The target is methylated-DNA--[protein]-cysteine S-methyltransferase from the Patescibacteria group.

Target sequence: MTSFQKRVYEVVKKIPRGKVLTYKEIAQKIGSPNSARAVGSALNKNYNSKIPCHRVIRSDGKIGKYNRGSKKKINLLKKEGAF

Starting minibinder sequence: DEDKNLEKVLKDIVDFFKDTAEWWEEEDDDDATDDDVEELEKHAEEEIDENLSKKMKKEARKVVRELKKAMRKLVKKIKAQ

The predicted pose of the binder on its target:
Amino acid sequence: MTSFQKRVYEVVKKIPRGKVLTYKEIAQKIGSPNSARAVGSALNKNYNSKIPCHRVIRSDGKIGKYNRGSKKKINLLKKEGAF
Amino acid sequence: DEDKNLEKVLKDIVDFFKDTAEWWEEEDDDDATDDDVEELEKHAEEEIDENLSKKMKKEARKVVRELKKAMRKLVKKIKAQ
Repeated sequence: MTSFQKRVYEVVKKIPRGKVLTYKEIAQKIGSPNSARAVGSALNKNYNSKIPCHRVIRSDGKIGKYNRGSKKKINLLKKEGAF
Repeated sequence: DEDKNLEKVLKDIVDFFKDTAEWWEEEDDDDATDDDVEELEKHAEEEIDENLSKKMKKEARKVVRELKKAMRKLVKKIKAQ
């Protein structure tokens, strides 16, 4: 796992239940503001349940892809009260 | 230790590039651009600079240049679709 991937996961694991961040916000928080698409790539390959990748969405309000399916991501976010 | 470290660093970089290629081919909303390839290369260069000796950096950068070429071809392929 690269240092970039580790920085992404460290920010994402701190997103509280019921909250979301955008891929762009993650990129900004890790000091690489132009890397939103690479952030998405790092999160897509994560299957560690301790890292809540479903809490990261697009800045345009779209849910974005989720490695376990977009419907499951929507359901998890609803269950957590994020929308 | 240096040989094992080089192998591990390169494996991590190559795996991330391969995973990113799969992600970009599957993404429907936005197409990846050459700017995204430049950002990916930047992160690979940081990984090299943080973890490898000067001698090993030269070898690792050769691998990154080939990965970058492959990703640029992928971006062109996606745009042509």

All structures and binding changes here are computed, not measured, and each outcome reflects how a structure prediction model scores the variant's interface.

The first variant carries F16R in the binder's first helix, where Phe16 lies against the target's Phe4, Gln5, Ser41 and Ala42. The mutation is predicted to weaken binding greatly relative to the starting design, our reference. The model finds no reliable placement for the binder, probably because a charged group suits this partly nonpolar patch poorly.

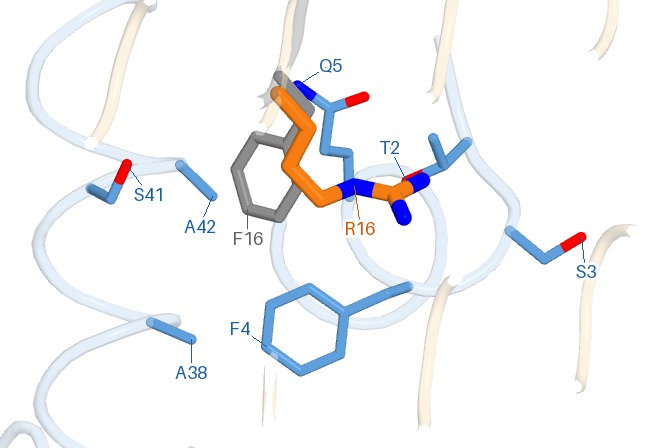
F16R overlaid on the reference pose, with the old side chain gray, the new one orange and target residues, including Phe4, Gln5 and Ser41, blue. These views use one predicted model apiece and draw its polar contacts as dashes; a bond that most other predictions lack is treated as absent in the text.

F16D replaces the same ring with a short, acidic side chain. This variant is far inferior by the score and has no convincing docked position. Since neither charge is tolerated, the likely problem is lost packing against the target's Phe4 and its neighbours.

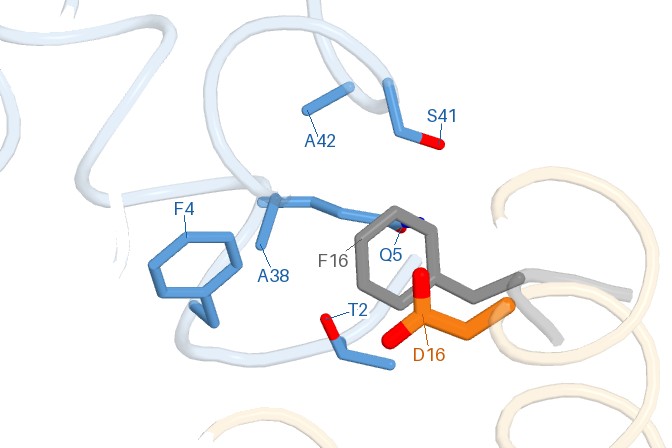
F16D beside target Phe4, Gln5, Ser41 and Ala42.

Next come D12Q and T20L together. Binder Asp12 touches target Met1 and hydrogen-bonds to its backbone, while binder Thr20 touches and hydrogen-bonds to target Ser41. The pair is predicted to destabilize the complex severely, leaving its geometry uncertain. Leucine cannot replace threonine's hydroxyl, but either mutation could be responsible.

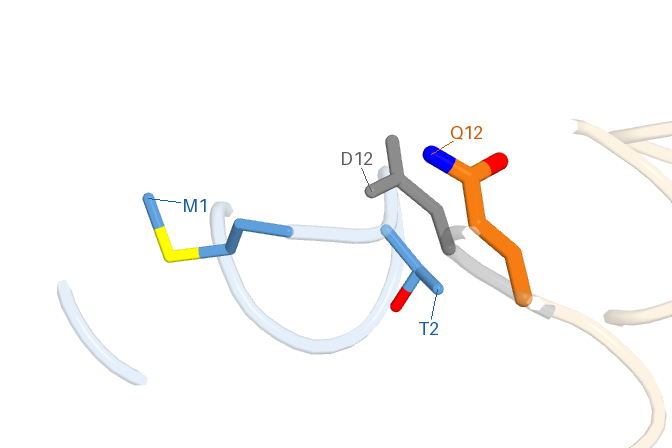
D12Q with target Met1 and Thr2.

F16M with T20V alters two binder residues that both contact target Ser41. Predicted binding weakens sharply, and no dependable pose emerges. Methionine stays hydrophobic and valine keeps threonine's shape, which suggests that the aromatic ring, the hydroxyl or both matter.

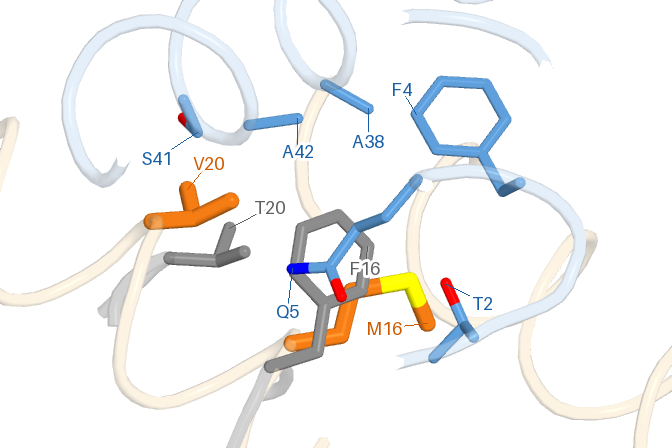
F16M and T20V near target Phe4, Ala38 and Ser41.

Another variant combines D30Q and E39R. In the binder's loop, Asp30 makes a salt bridge with target Arg58 and a backbone hydrogen bond to Arg37; in its second helix, Glu39 touches target Asn34 and hydrogen-bonds to Ser35. By the score the result is far inferior, with no settled binding mode. Removing two acids and adding a base plausibly works against this arginine-bearing surface.

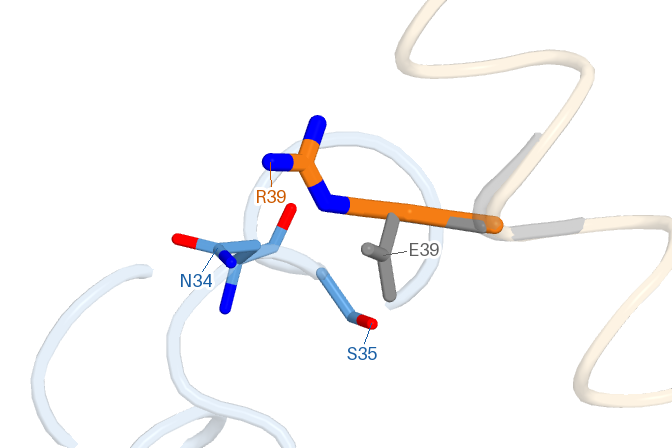
E39R overlaid on the reference pose, with target Asn34 and Ser35.

E27K and A32E change two peripheral binder residues: Glu27 grazes target Arg37, Arg58 and Lys65, and Ala32 only brushes that same Arg37. The complex is predicted to be strongly destabilized, and the binder cannot be placed with any assurance. Lysine may be repelled by the basic residues nearby, though such faint original contacts explain little.

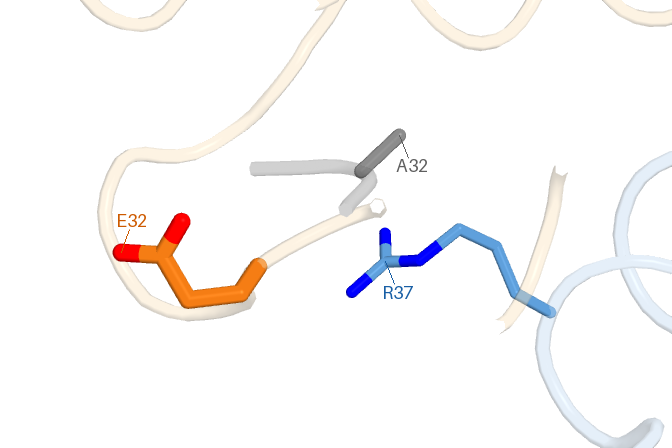
A32E overlaid on the reference pose, next to target Arg37.

F16N puts a neutral amide in place of the ring that rests on target Phe4 and Gln5. It is predicted to weaken binding drastically, again without a trustworthy pose. Charge alone therefore seems not to explain the losses at this position; the common thread is the missing phenyl ring.

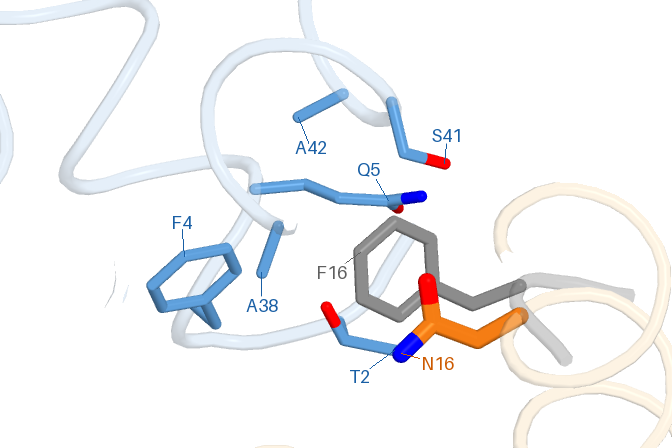
F16N among target Phe4, Gln5, Ser41 and Ala42.

E47D shortens an acid in the second helix. Binder Glu47 touches target Thr2 and hydrogen-bonds to both the backbone and side chain of target Ser3. The mutation is predicted to strengthen binding, and this variant becomes the reference. Asp47 keeps those interactions and also nestles against Ser3. The shorter carboxylate probably caps the start of the target's helix with less flexibility to give up.

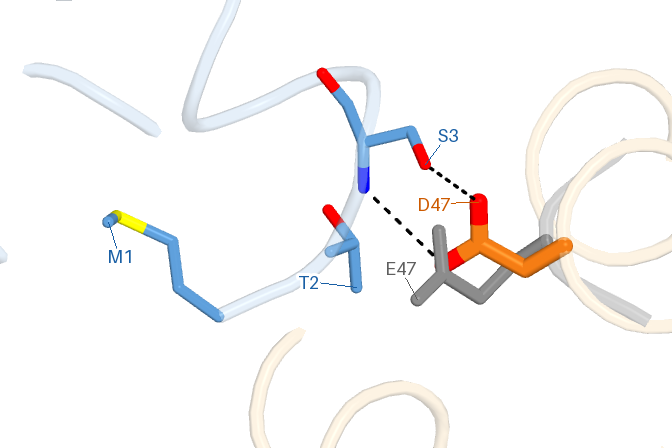
E47D with target Met1, Thr2 and Ser3.

On that background come E27I and E46S. Binder Glu27 now only skims target Lys65, while binder Glu46 forms a salt bridge with target Arg7. The variant is inferior by the score and is dropped. Ile27 reaches target Arg37 and Gly40, but Ser46 has no lasting partner. Neighbouring contacts also shift: binder Phe16 gains target Ala38, for example, while binder Asp30 loses its bonds to target Arg37 and Arg58. The added packing apparently fails to repay the polar losses.

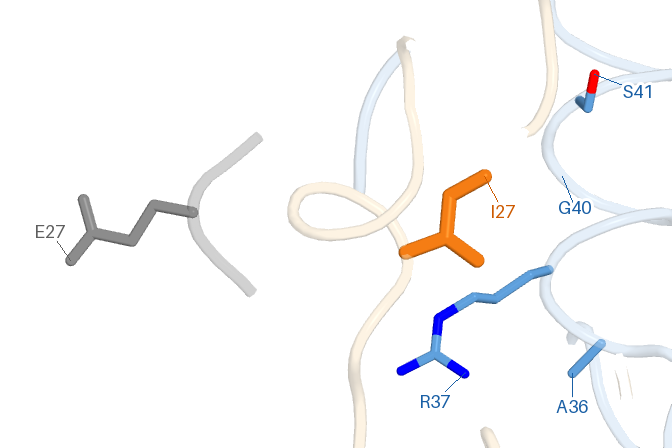
E27I with target Arg37 and Gly40, the old binder overlaid on the new pose.

E50K reverses the charge of binder Glu50, which in the reference hardly reaches target Ser3. Predicted binding is essentially unchanged, so the reference stays. Lys50 makes equally faint contact, suggesting that charge matters little at this edge.

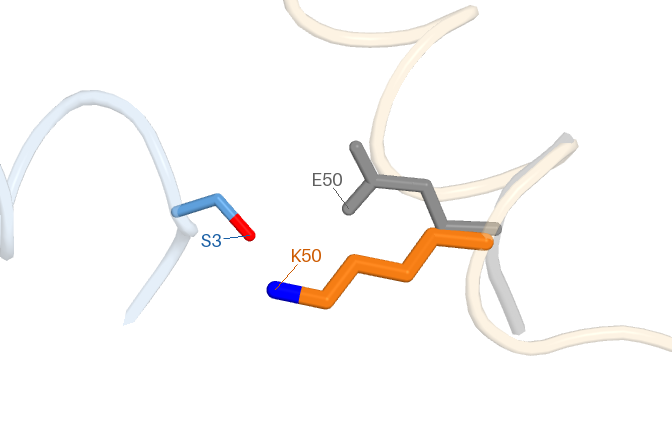
E50K near target Ser3.

T20N is then paired with E46D. Binder Thr20 currently rests against target Ser41, and binder Glu46 still pairs with target Arg7. Together the mutations are predicted to stabilize the complex, and both are carried forward. Asn20 makes a backbone hydrogen bond to Ser41, as does binder Asp19, and binder Trp23 bonds to the backbone of target Arg37. Binder Phe16 trades target Ser41 and Ala42 for Thr2. Asp46 has no persistent contact, so the Arg7 bridge looks dispensable, although neither mutation can be credited alone.

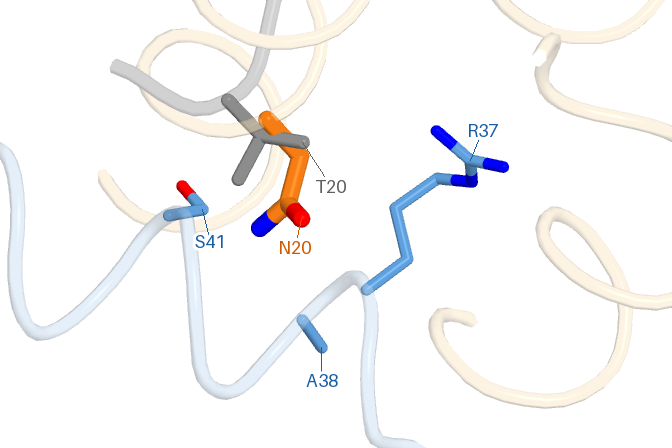
T20N beside target Arg37, Ala38 and Ser41.

W23T removes a large ring from the first helix. Besides its bond to target Arg37, binder Trp23 spreads across target Gly40, Ser41, Asn44 and Lys65. The variant is superior by the score and takes over as the reference. Thr23 touches Ser41 and Asn44 and hydrogen-bonds to the latter. Binder Glu26 also bonds to Asn44, and binder Asn20 swaps its backbone bond with Ser41 for a side-chain one, although binder Asp19 loses its bonds to target Ser41 and Lys45. A small polar residue may let the helix fit this polar face more closely.

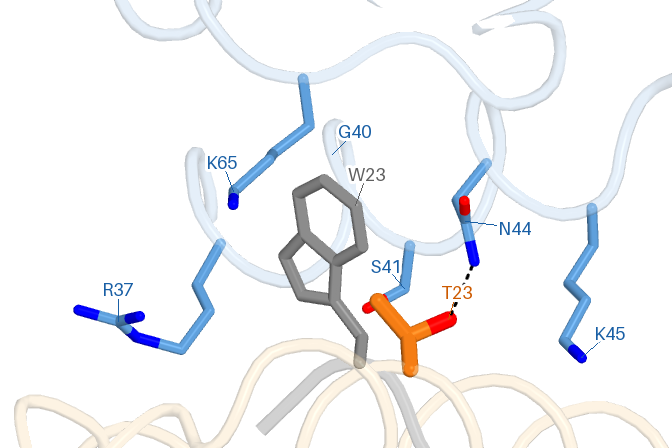
W23T with target Arg37, Ser41, Asn44 and Lys65.

T23E and D47H change the threonine bonded to target Asn44 and the aspartate bonded to target Ser3. They are predicted to weaken binding substantially. Glu23 keeps the Asn44 bond and adds a salt bridge to target Lys65, but binder Glu26 loses its links to target Asn44 and Lys45. His47 holds the backbone of Ser3 but no longer its hydroxyl. Disruption at either site could outweigh the new ion pair.

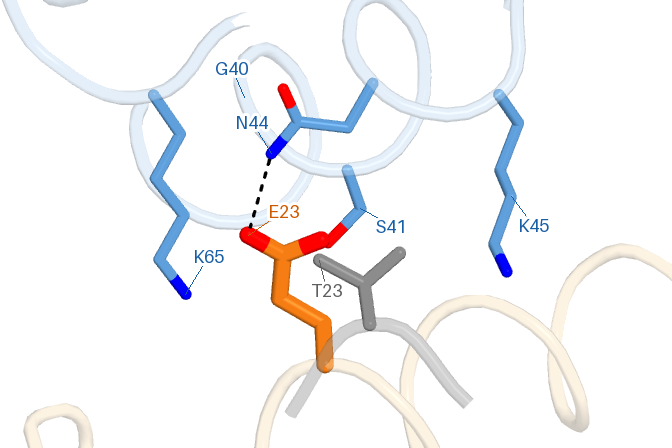
T23E near target Ser41, Asn44, Lys45 and Lys65.

In the next variant D12R accompanies T23E, replacing the binder's partners for target Met1 and Asn44, respectively. It is far inferior by the score, and its docking is unresolved. Glu23 is common to this loss and the previous one, which makes it suspect, but it is not tested alone.

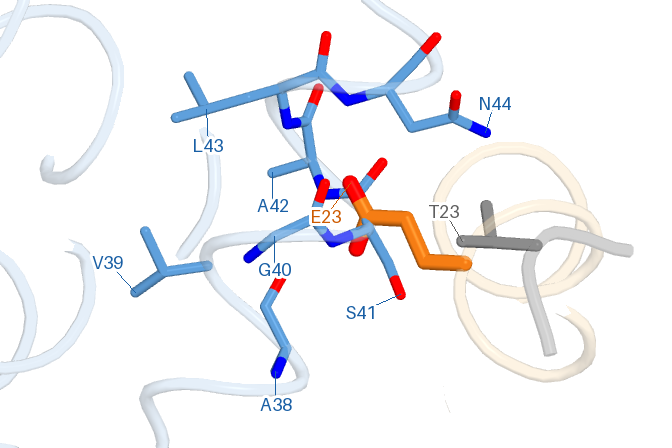
T23E overlaid on the reference pose, with target Gly40, Ser41 and Asn44.

N20D turns the binder amide that touches and hydrogen-bonds to target Ser41 into an acid. The model predicts a large destabilization and offers no credible arrangement of the complex. As the size scarcely changes, the likely cost is losing a hydrogen-bond donor or pressing a charge into the interface.

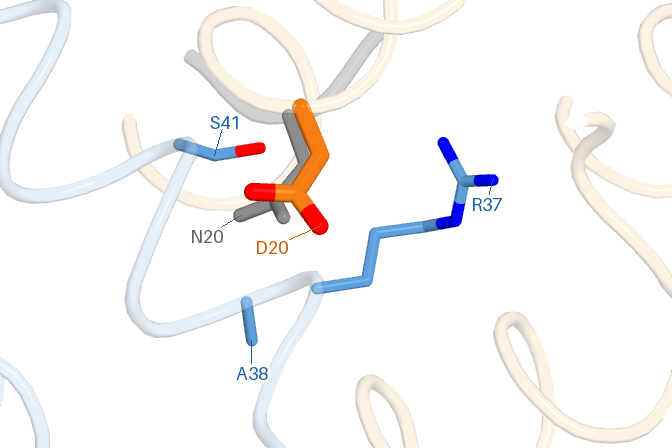
N20D with target Arg37, Ala38 and Ser41.

D12P replaces the first-helix aspartate that holds the backbone of target Met1. Binding is predicted to be much weaker, with no well-defined pose. Proline cannot make that hydrogen bond and tends to distort helices, and either effect could account for the loss.

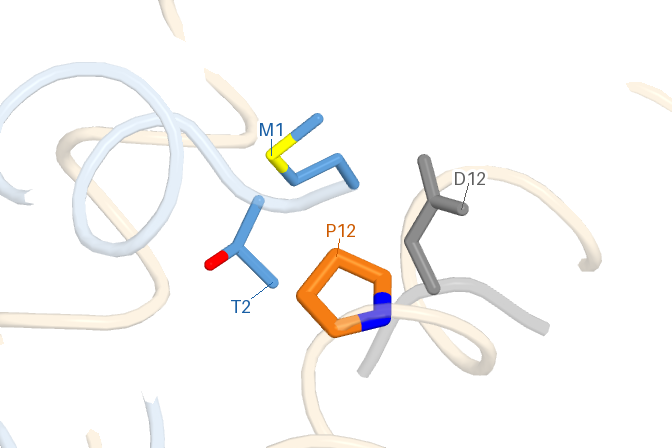
D12P overlaid on the reference pose, beside target Met1 and Thr2.

E22R reverses the charge of binder Glu22, which lies against target Lys45 and forms a salt bridge with it. The mutation is predicted to weaken binding. Arg22 finds no stable partner, and binder Glu26 loses its bonds to target Asn44 and Lys45. Binder Asp19 picks up a bridge to Lys45, apparently too little compensation.

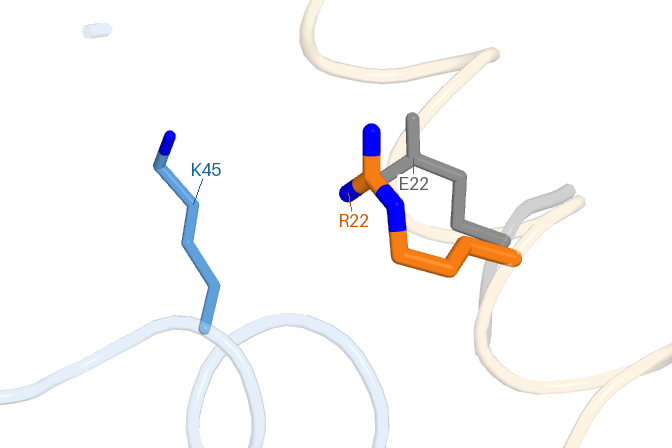
E22R next to target Lys45.

A32R comes with D47S. Binder Ala32 now sits against target Arg37, and binder Asp47 engages target Thr2 and Ser3. This variant is far inferior by the score, and the model cannot dock it reliably. Repulsion between arginines and loss of the capping carboxylate are both plausible causes.

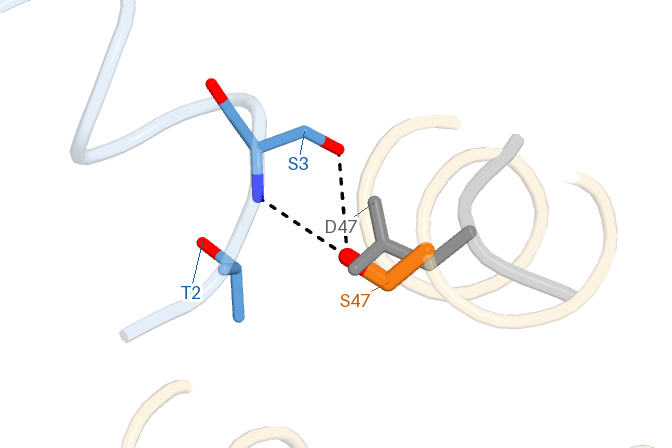
D47S with target Thr2 and Ser3.

The best design is therefore the reference carrying T20N, W23T, E46D and E47D. It is far superior to the start by the score, and its interface is modelled with confidence.

Final sequence: DEDKNLEKVLKDIVDFFKDNAETWEEEDDDDATDDDVEELEKHAEDDIDENLSKKMKKEARKVVRELKKAMRKLVKKIKAQ

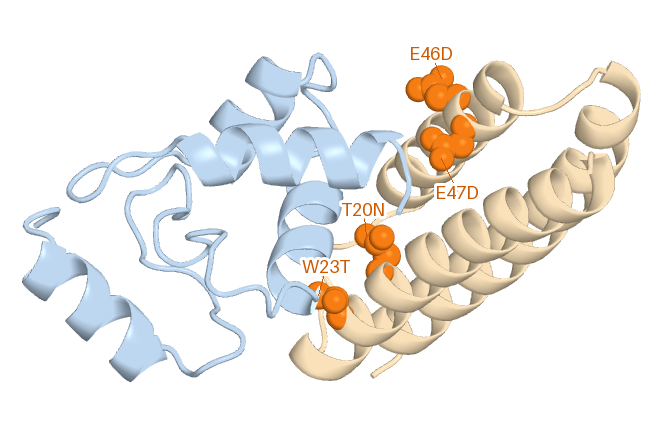
The final complex, with the target pale blue, the binder pale orange and side chains that differ from the start as orange spheres.

The predictions favor a binder with an aromatic anchor surrounded by compact polar contacts. Binder Phe16 supplies the anchor against target Thr2, Phe4 and Gln5, and every variant lacking it fares much worse. Small, neutral hydrogen-bonding residues, the binder's Asn20 and Thr23, suit target Ser41 and Asn44, while a short acid at binder position 47 suits target Ser3. Binder Asp12 appears worth keeping for target Met1, and binder Glu39 and His43 both bond to target Ser35.

The target's basic residues are best met with acids: binder Glu22 and Glu26 pair with its Lys45, and binder Asp29 and Asp36 with its Arg37. Binder positions 46 and 50 seem less demanding. The predictions argue against placing positive charges opposite those basic residues, an acid at position 20 or possibly 23, a proline at 12, and a bulky tryptophan at 23 where threonine can do the job.